# Designing a nanobody against a bacterial ABC transporter ATP-binding protein

The target is a bacterial ATP-binding protein of the kind that powers ABC transporters, and the sequence may cover just one domain.

Target: MRQRAALIRTLVLKPELLLLDEPFSALDYQTRLNTANDIGNIIKKEHKTAILVTHDISEAVSLGSQVVVLTRRPATVKRVIPVQFPSGLTPLERRNTPEFKTYFNLIWKELTEHA

The binder is a nanobody of 126 residues.

Starting design: DVQLVESGGGLVQAGGSLRVSCAASGRTFNIDEMGWFRQAPGKEREFVAAIFLEVGFTYYADSVKGRFTISRDSAKNTVYLQMNSLKPEDTAVYYCAARGYGQGPLGLGRGGGNYWGQGTQVTVSS

Co-folded model of the target and the binder:
């Protein structure tokens, strides 16, 4: 759990903007879900702005308020997808909604279709 | 560690059907996506189909859409590839692949997954 604890500490100490580059890649599934949920809730509670770089569509949808899909090289913004869920849902709770699969499919379409 | 074992390959006539299976064992809680690749003689390995285990979303290479269906059992440790309307160009060794969390989708990756099976031969005669 050293990586999870380090991520949480960094979020508390940085007041304005957080850059998270593949932050959960080394974690097992359960730790990953719990850590992502904790960090998402802390960012929301503290009113922080965060940028998450991830290859995992489910992380992007569970944590994000917007998902930015980039083109292939050179990487440019292809689409910005606002992510909206019923109010009060944690990142873990988002995963159990019909909206989660809908956003997953939409992001998949943007990742795989040529513009 | 995750181990993948394919089964169900064989010889089938064009227009026929075949189902191949992939059983996952070991640390299966670490995998997010399972799928199939294939490699014909003299060709590069290519993506065929995959399923995201959490959401159940499936996707296919254009060459097999409408003919192949990927599915999983209720235990989510075994995936199947149902291959219908088979053509001679479908002849290949079919490899099961899996990847862990935090990785890009199997069909969008440059090398496929973290884990691979040994392959099962599918031969479609004309």
């Amino acid at each position: 759990m050293r990586q999870r604890a380090a991520l949480i500490r960094t979020l508390v100490l940085k007041p304005e903007l957080l850059l998270l580059d593949e932050p959960f890649s080394a974690l097992d599934y359960q730790t990953r879900l719990n850590t992502a949920n904790d960090i998402g809730n802390i960012i929301k509670k503290e009113h922080k702005t965060a940028i998450l770089v991830t290859h995992d569509i489910s992380e992007a949808v569970s944590l994000g308020s917007q998902v930015v899909v980039l083109t292939r090289r050179p990487a440019t913004v292809k689409r910005v997808i606002p992510v909206q869920f019923p109010s009060g849902l944690t990142p873990l709770e988002r995963r159990n909604t019909p909206e989660f699969k809908t956003y997953f499919n939409l992001i998949w379409k943007e990742l795989t279709e040529h513009a | 560690d995750v181990q993948l074992v394919e089964s169900g390959g064989g010889l089938v006539q064009a227009g026929g059907s075949l189902r191949v299976s992939c059983a996952a064992s070991g640390r299966t809680f670490n995998i997010d996506e399972m799928g199939w690749f294939r490699q014909a003689p003299g060709k590069e390995r290519e993506f065929v189909a995959a399923i995201f285990l959490e959401v159940g979303f499936t996707y296919y290479a254009d060459s097999v859409k409408g003919r192949f269906t990927i599915s999983r059992d209720s235990a989510k440790n075994t995936v199947y590839l149902q291959m219908n309307s088979l053509k001679p160009e479908d002849t290949a060794v079919y490899y099961c692949a899996a990847r862990g969390y935090g990785q890009g989708p199997l069909g969008l990756g440059r090398g496929g997954g973290n884990y691979w099976g040994q392959g099962t031969q599918v031969t479609v005669s004309s």

The site combines a helical face, including target Phe104 and Trp108, with a polar region around target Arg32, His55 and Asp56. Numbering is sequential along each chain, without an antibody scheme. All structures and binding effects here are computed, and none has been tested experimentally.

Each design makes substitutions in the reference, the best nanobody so far. The reference changes only where stated.

## CDR2 and its neighboring loops

Problem: How is Glu54→Asp with Gly56→Asp expected to bind relative to the starting reference?

Solution: Binding is likely improved, and this design becomes the reference. The shorter Asp54 keeps the salt bridge to target Arg95 and adds a hydrogen bond to target Ser58, suggesting a better polar fit. Binder position 56, previously without steady contact, now grazes target Lys101, while binder Tyr101 leaves target Tyr29. Neither substitution can be credited alone.

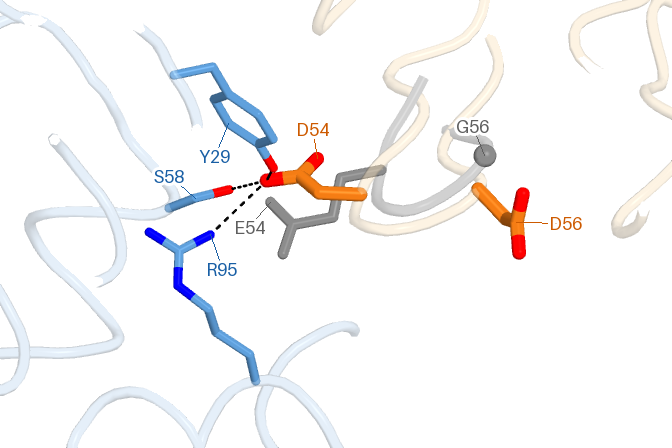
Glu54→Asp and Gly56→Asp with target Tyr29, Ser58 and Arg95, showing old side chains in gray, new ones in orange and target residues in blue. In every panel, a dashed line is a polar contact in that particular model; a bond that most other predictions lack is treated as absent in the text.

Problem: What does Phe52→Val do to predicted affinity?

Solution: It falls sharply. Binder Phe52 rests against target Phe104 and Trp108, and the variant has no reliable pose. Valine is probably too small to cover these two rings.

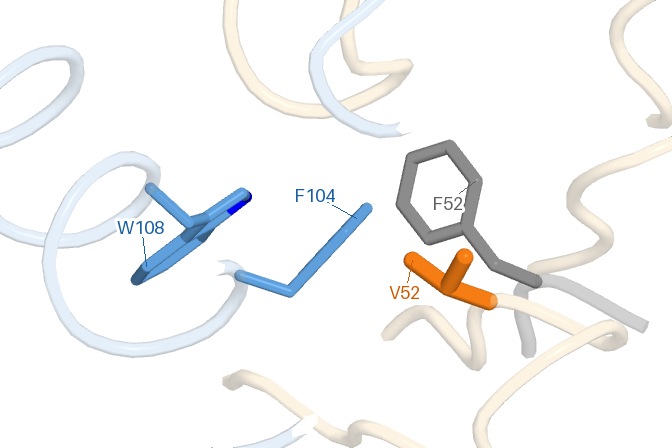
Phe52→Val with target Phe104 and Trp108.

Problem: Is the design with Phe29→Trp, Tyr59→Asn, Tyr101→Phe and Gln103→Pro a poorer predicted binder than the reference?

Solution: Yes, far poorer. In the reference, binder Phe29 meets target Asp28, and binder Tyr59 meets target Trp108. In CDR3, Tyr101 lies against target Leu27, Asp28 and Arg32, and Gln103 brushes target His55. The variant cannot be placed confidently, and any of the four substitutions could be responsible.

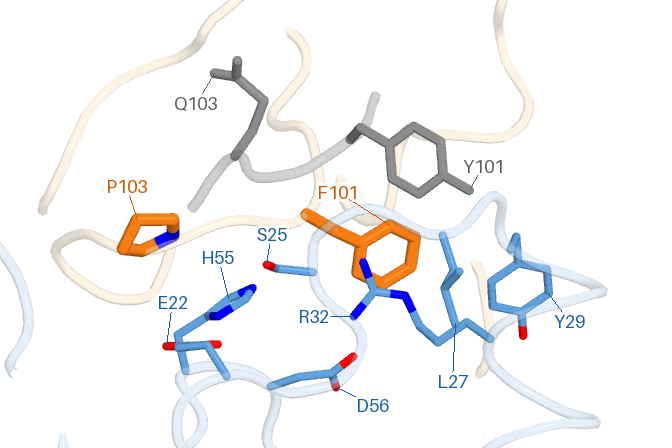
Tyr101→Phe and Gln103→Pro with target residues including Leu27, Arg32 and His55.

Problem: True or false: Phe29→Leu, Phe52→Tyr, Asp54→Leu and Tyr59→Leu together weaken predicted binding.

Solution: True, and greatly, with no dependable pose. Leucine cannot reproduce Asp54's bonds to target Ser58 and Arg95, a plausible cost, although three aromatic contacts change as well.

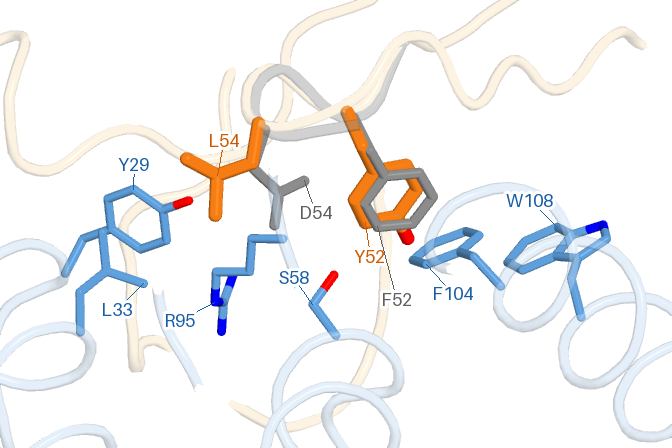
Asp54→Leu and Phe52→Tyr, laid onto the earlier pose, with target residues including Ser58, Arg95, Phe104 and Trp108.

Problem: What binding outcome is expected from Phe29→Tyr with Tyr59→Lys?

Solution: Binding is likely impaired relative to the reference, and the pose is uncertain. Lysine may be a poor replacement for a ring against target Trp108, but the contact with target Asp28 is altered too.

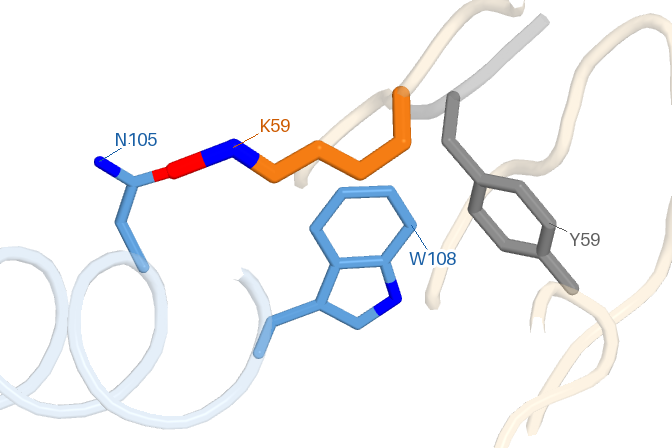
Tyr59→Lys with target Asn105 and Trp108.

## The helical face and the polar region

Problem: How does predicted affinity respond to Phe52→Ile?

Solution: It drops steeply, and no trustworthy pose emerges. Like valine, isoleucine is hydrophobic but branched, so target Phe104 and Trp108 seem to favor a broad, flat partner.

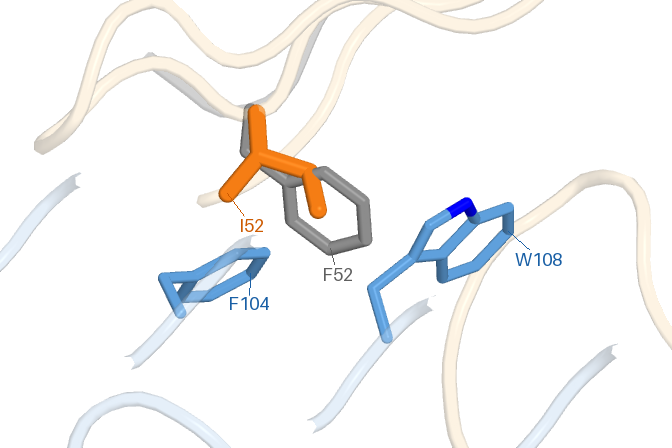
Phe52→Ile with target Phe104 and Trp108.

Problem: Is Tyr59→Trp expected to give a poorer binder?

Solution: Yes, a much poorer one, without a settled pose. The position stays aromatic, so perhaps tyrosine's particular size or hydroxyl matters beside target Trp108.

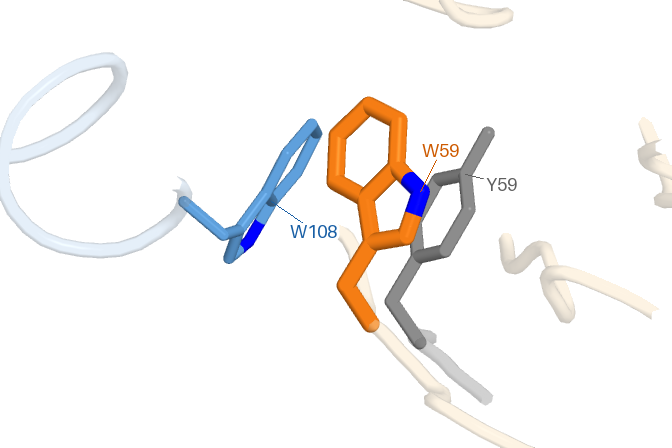
Tyr59→Trp with target Trp108.

Problem: True or false: the Asp32→Tyr variant is predicted to bind less tightly than the reference.

Solution: False; predicted binding is roughly equal, and the substitution is not kept. In CDR1, Asp32 touches target Tyr29 and forms a salt bridge with target Arg32, but sits near the like-charged target Asp56. Tyrosine instead packs against that aspartate and hydrogen-bonds to it. The gains and losses may cancel.

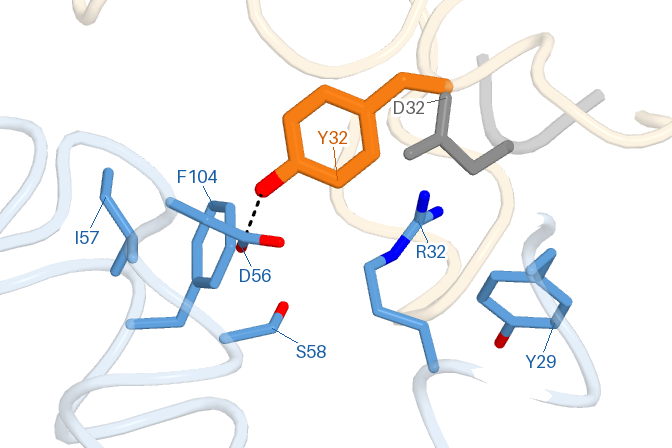
Asp32→Tyr with target residues including Tyr29, Arg32 and Asp56.

Problem: How should Asp54→Phe, Phe57→Tyr, Tyr59→Glu and Leu108→Arg together affect modeled binding?

Solution: It is likely much impaired, and the model finds no convincing pose. In the reference, binder Phe57 spans target Phe104, Asn105 and Trp108, and binder Leu108 contacts target Trp108 and Thr112. Placing charges beside the tryptophan and removing the salt bridge to target Arg95 could both hurt.

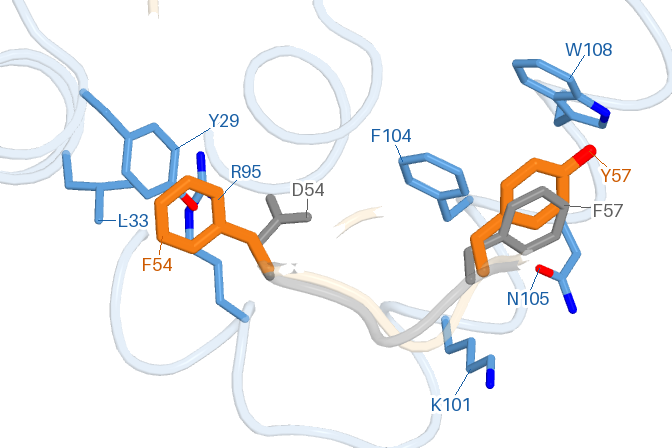
Asp54→Phe and Phe57→Tyr, laid onto the earlier pose, with target residues including Arg95, Phe104 and Trp108.

Problem: Describe the change in predicted affinity from Phe29→Leu, Asp32→Gly, Phe57→Glu and Tyr101→Leu.

Solution: It falls a long way, leaving the pose unresolved. Three rings that contact the target disappear, along with the acid paired with target Arg32. Their separate costs are unknown.

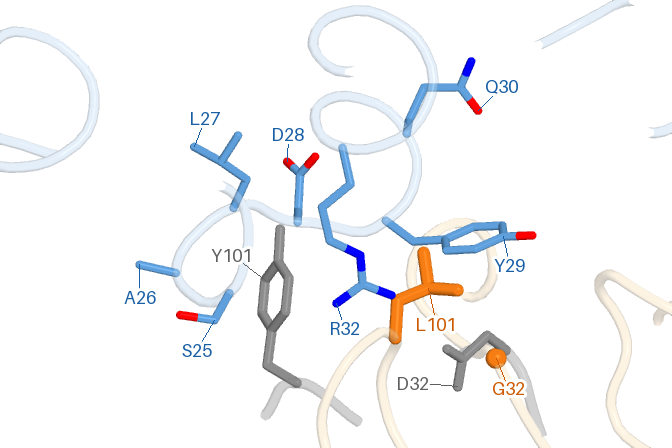
Tyr101→Leu and Asp32→Gly, laid onto the earlier pose, with target residues including Leu27, Asp28, Tyr29 and Arg32.

Problem: Do Asp32→Pro, Phe52→Met, Asp56→Glu and Leu108→Tyr make a poorer predicted binder?

Solution: Yes, a poorer one, with a doubtful pose. Losing the ring at binder position 52 fits the earlier results, but proline also removes the charge facing target Arg32, and the other two substitutions may contribute.

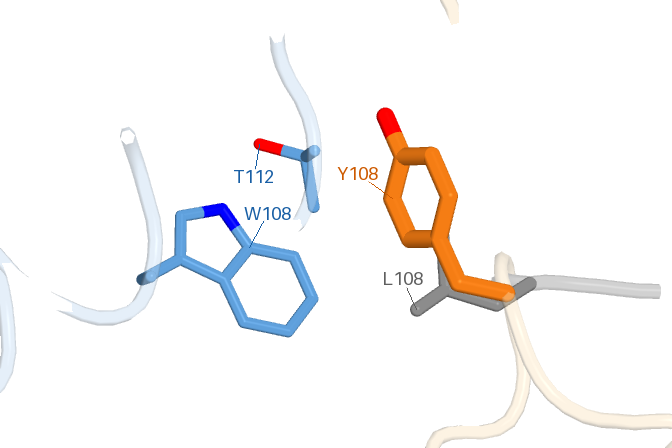
Leu108→Tyr with target Trp108 and Thr112.

Problem: True or false: Asp56→Asn with Leu108→Val loosens predicted binding.

Solution: True, by a wide margin, and no pose is secure. Valine may fall short of target Trp108 and Thr112, while asparagine removes a negative charge near target Lys101.

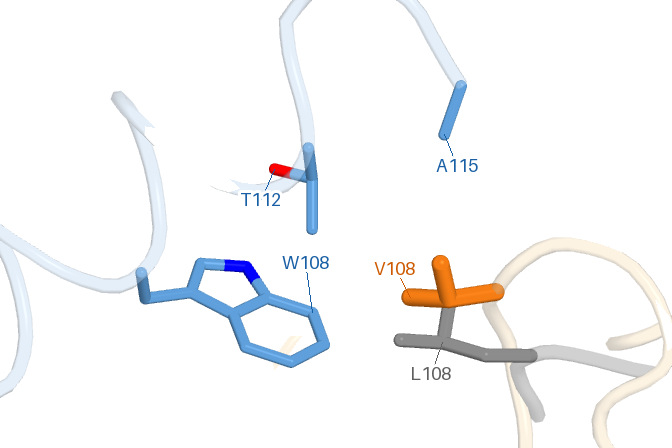
Leu108→Val with target Trp108, Thr112 and Ala115.

## CDR1, CDR3 and the surrounding contacts

Problem: What is the expected binding outcome of Phe29→Asp?

Solution: Binding is likely much improved, and this design becomes the reference. Binder Phe29 lay against target Asp28, whereas the aspartate contacts target Gln30 and makes a backbone hydrogen bond with it. A small polar residue may suit this polar edge better, although the contacts hardly explain so large a gain.

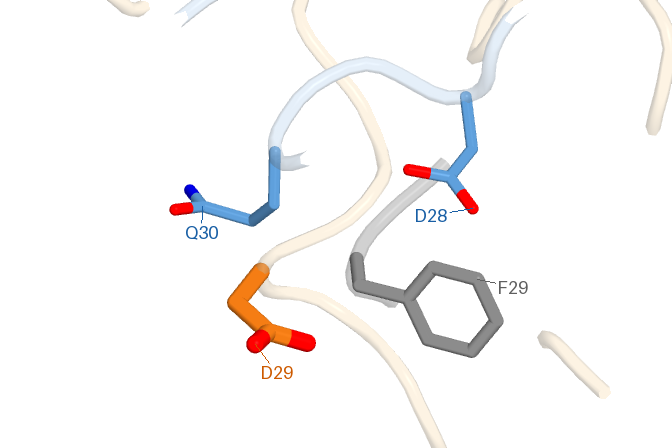
Phe29→Asp with target Asp28 and Gln30.

Problem: Which way does Gly107→Tyr move predicted affinity?

Solution: It falls heavily, with no credible pose. Binder Gly107 has no steady target contact, so lost contacts cannot explain this. CDR3, as it stands, may not accommodate the ring.

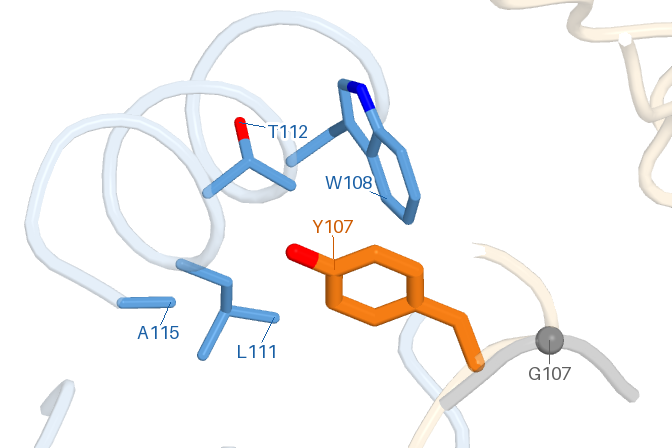
Gly107→Tyr with target Trp108, Leu111, Thr112 and Ala115.

Problem: Is the variant with Asn30→His, Tyr59→Arg, Gly104→Leu and Pro105→Thr expected to be a poorer binder?

Solution: Yes, far poorer, and its placement is unreliable. In the reference, binder Asn30 skims target residues 28 to 30, and binder Gly104 skims target His55. Binder Tyr59 and Pro105 both lean on target Trp108, so replacing them together is a plausible cause.

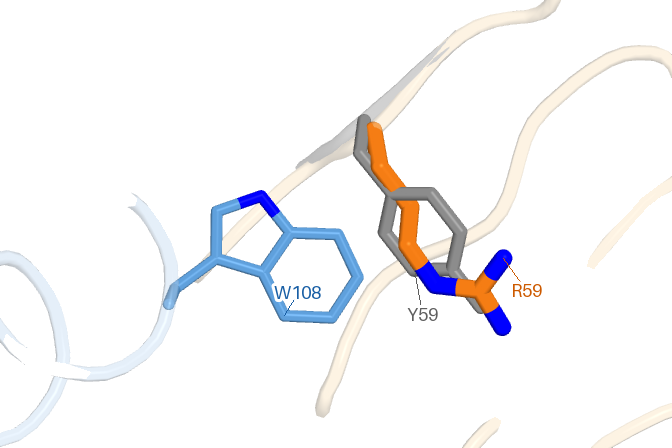
Tyr59→Arg, laid onto the earlier pose, with target Trp108.

Problem: True or false: Gln103→Arg, Gly104→Asn, Gly107→Tyr and Gly111→Glu together give weaker predicted binding.

Solution: False; the design is predicted to bind more tightly and becomes the reference. Where glutamine only brushed target His55, Arg103 packs against it and forms a salt bridge with target Glu22. Binder Tyr107 now lies on target Trp108 and Thr112, while binder Asn104 and Glu111 make no steady contact. Elsewhere, binder Asn30 gains a hydrogen bond to the backbone of target Tyr29, and binder Tyr101 reaches target Phe24.

Since Gly107→Tyr alone fared badly, its effect appears to depend on its companions, perhaps through the shape of the loop.

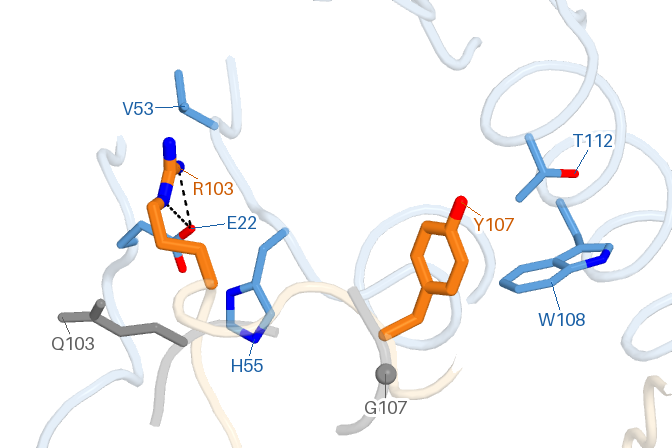
Gln103→Arg and Gly107→Tyr with target Glu22, Val53, His55, Trp108 and Thr112.

Problem: How is Phe57→Ile expected to compare with the reference?

Solution: Binding is likely much impaired. Isoleucine keeps the contacts with target Lys101, Phe104 and Asn105 but loses target Trp108. The pose shifts, and binder Asn30 and Asp32 both lose their bonds to target Arg32, although binder Asp54 escapes the like-charged target Asp56. The ring seems to hold the whole nanobody in register.

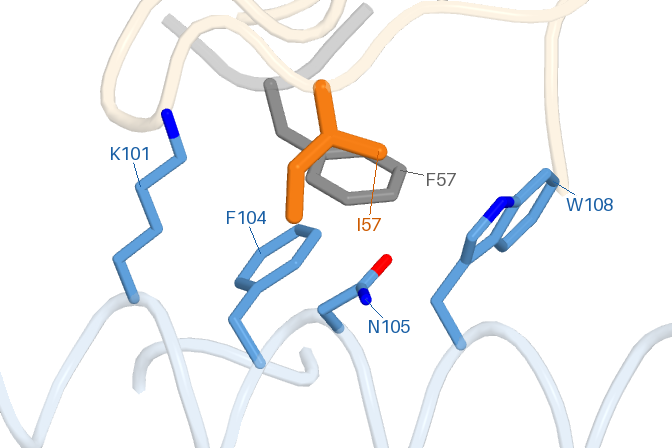
Phe57→Ile with target Lys101, Phe104, Asn105 and Trp108.

Problem: What happens to predicted affinity with Glu111→Asn and Gly112→Tyr?

Solution: It falls markedly, and the pose becomes uncertain. Neither binder position has a steady target contact in the reference, so the contacts offer no explanation. A change in CDR3 conformation is possible.

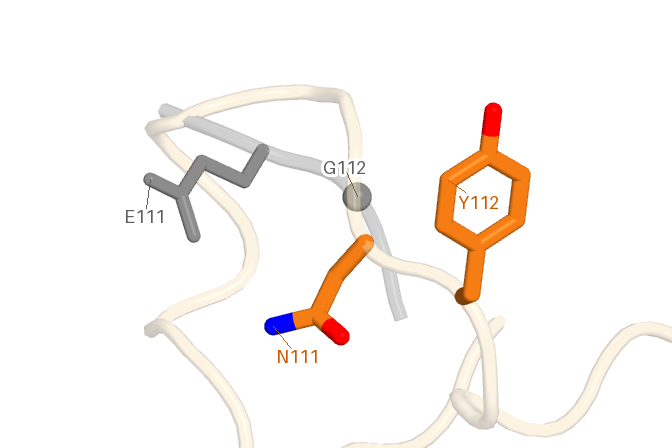
Glu111→Asn and Gly112→Tyr, laid onto the earlier pose, with no target residue close enough to draw.

## The whole interface

The best design carries Phe29→Asp, Glu54→Asp, Gly56→Asp, Gln103→Arg, Gly104→Asn, Gly107→Tyr and Gly111→Glu. It is predicted to bind far better than the start, with a confidently modeled interface.

Final design: DVQLVESGGGLVQAGGSLRVSCAASGRTDNIDEMGWFRQAPGKEREFVAAIFLDVDFTYYADSVKGRFTISRDSAKNTVYLQMNSLKPEDTAVYYCAARGYGRNPLYLGREGGNYWGQGTQVTVSS

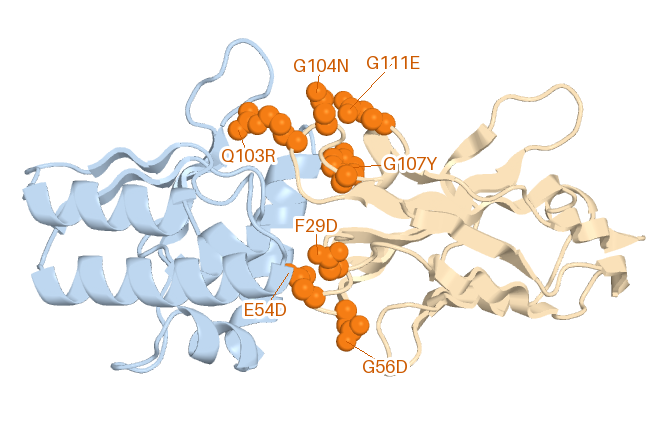
The final complex, with the target in pale blue, the binder in pale orange and side chains that differ from the start as orange spheres.

On the helical face, the predictions favor binder Phe52, Phe57 and Tyr59 around target Trp108, with both phenylalanines also reaching target Phe104. Binder Tyr107 joins them, but is favored only alongside the other CDR3 substitutions.

In the polar region, the predictions favor binder Asp29, despite its final proximity to target Asp28. The best model also pairs binder Asp54 with target Ser58 and Arg95, and binder Arg103 with target Glu22, while binder Tyr101 hydrogen-bonds to target Glu59. The individual worth of these three is untested. Binder position 32 accepts either aspartate or tyrosine.

The predictions argue against branched aliphatic side chains at binder positions 52 and 57, against tryptophan at 59, and against assuming that a CDR3 glycine without contacts is free to change.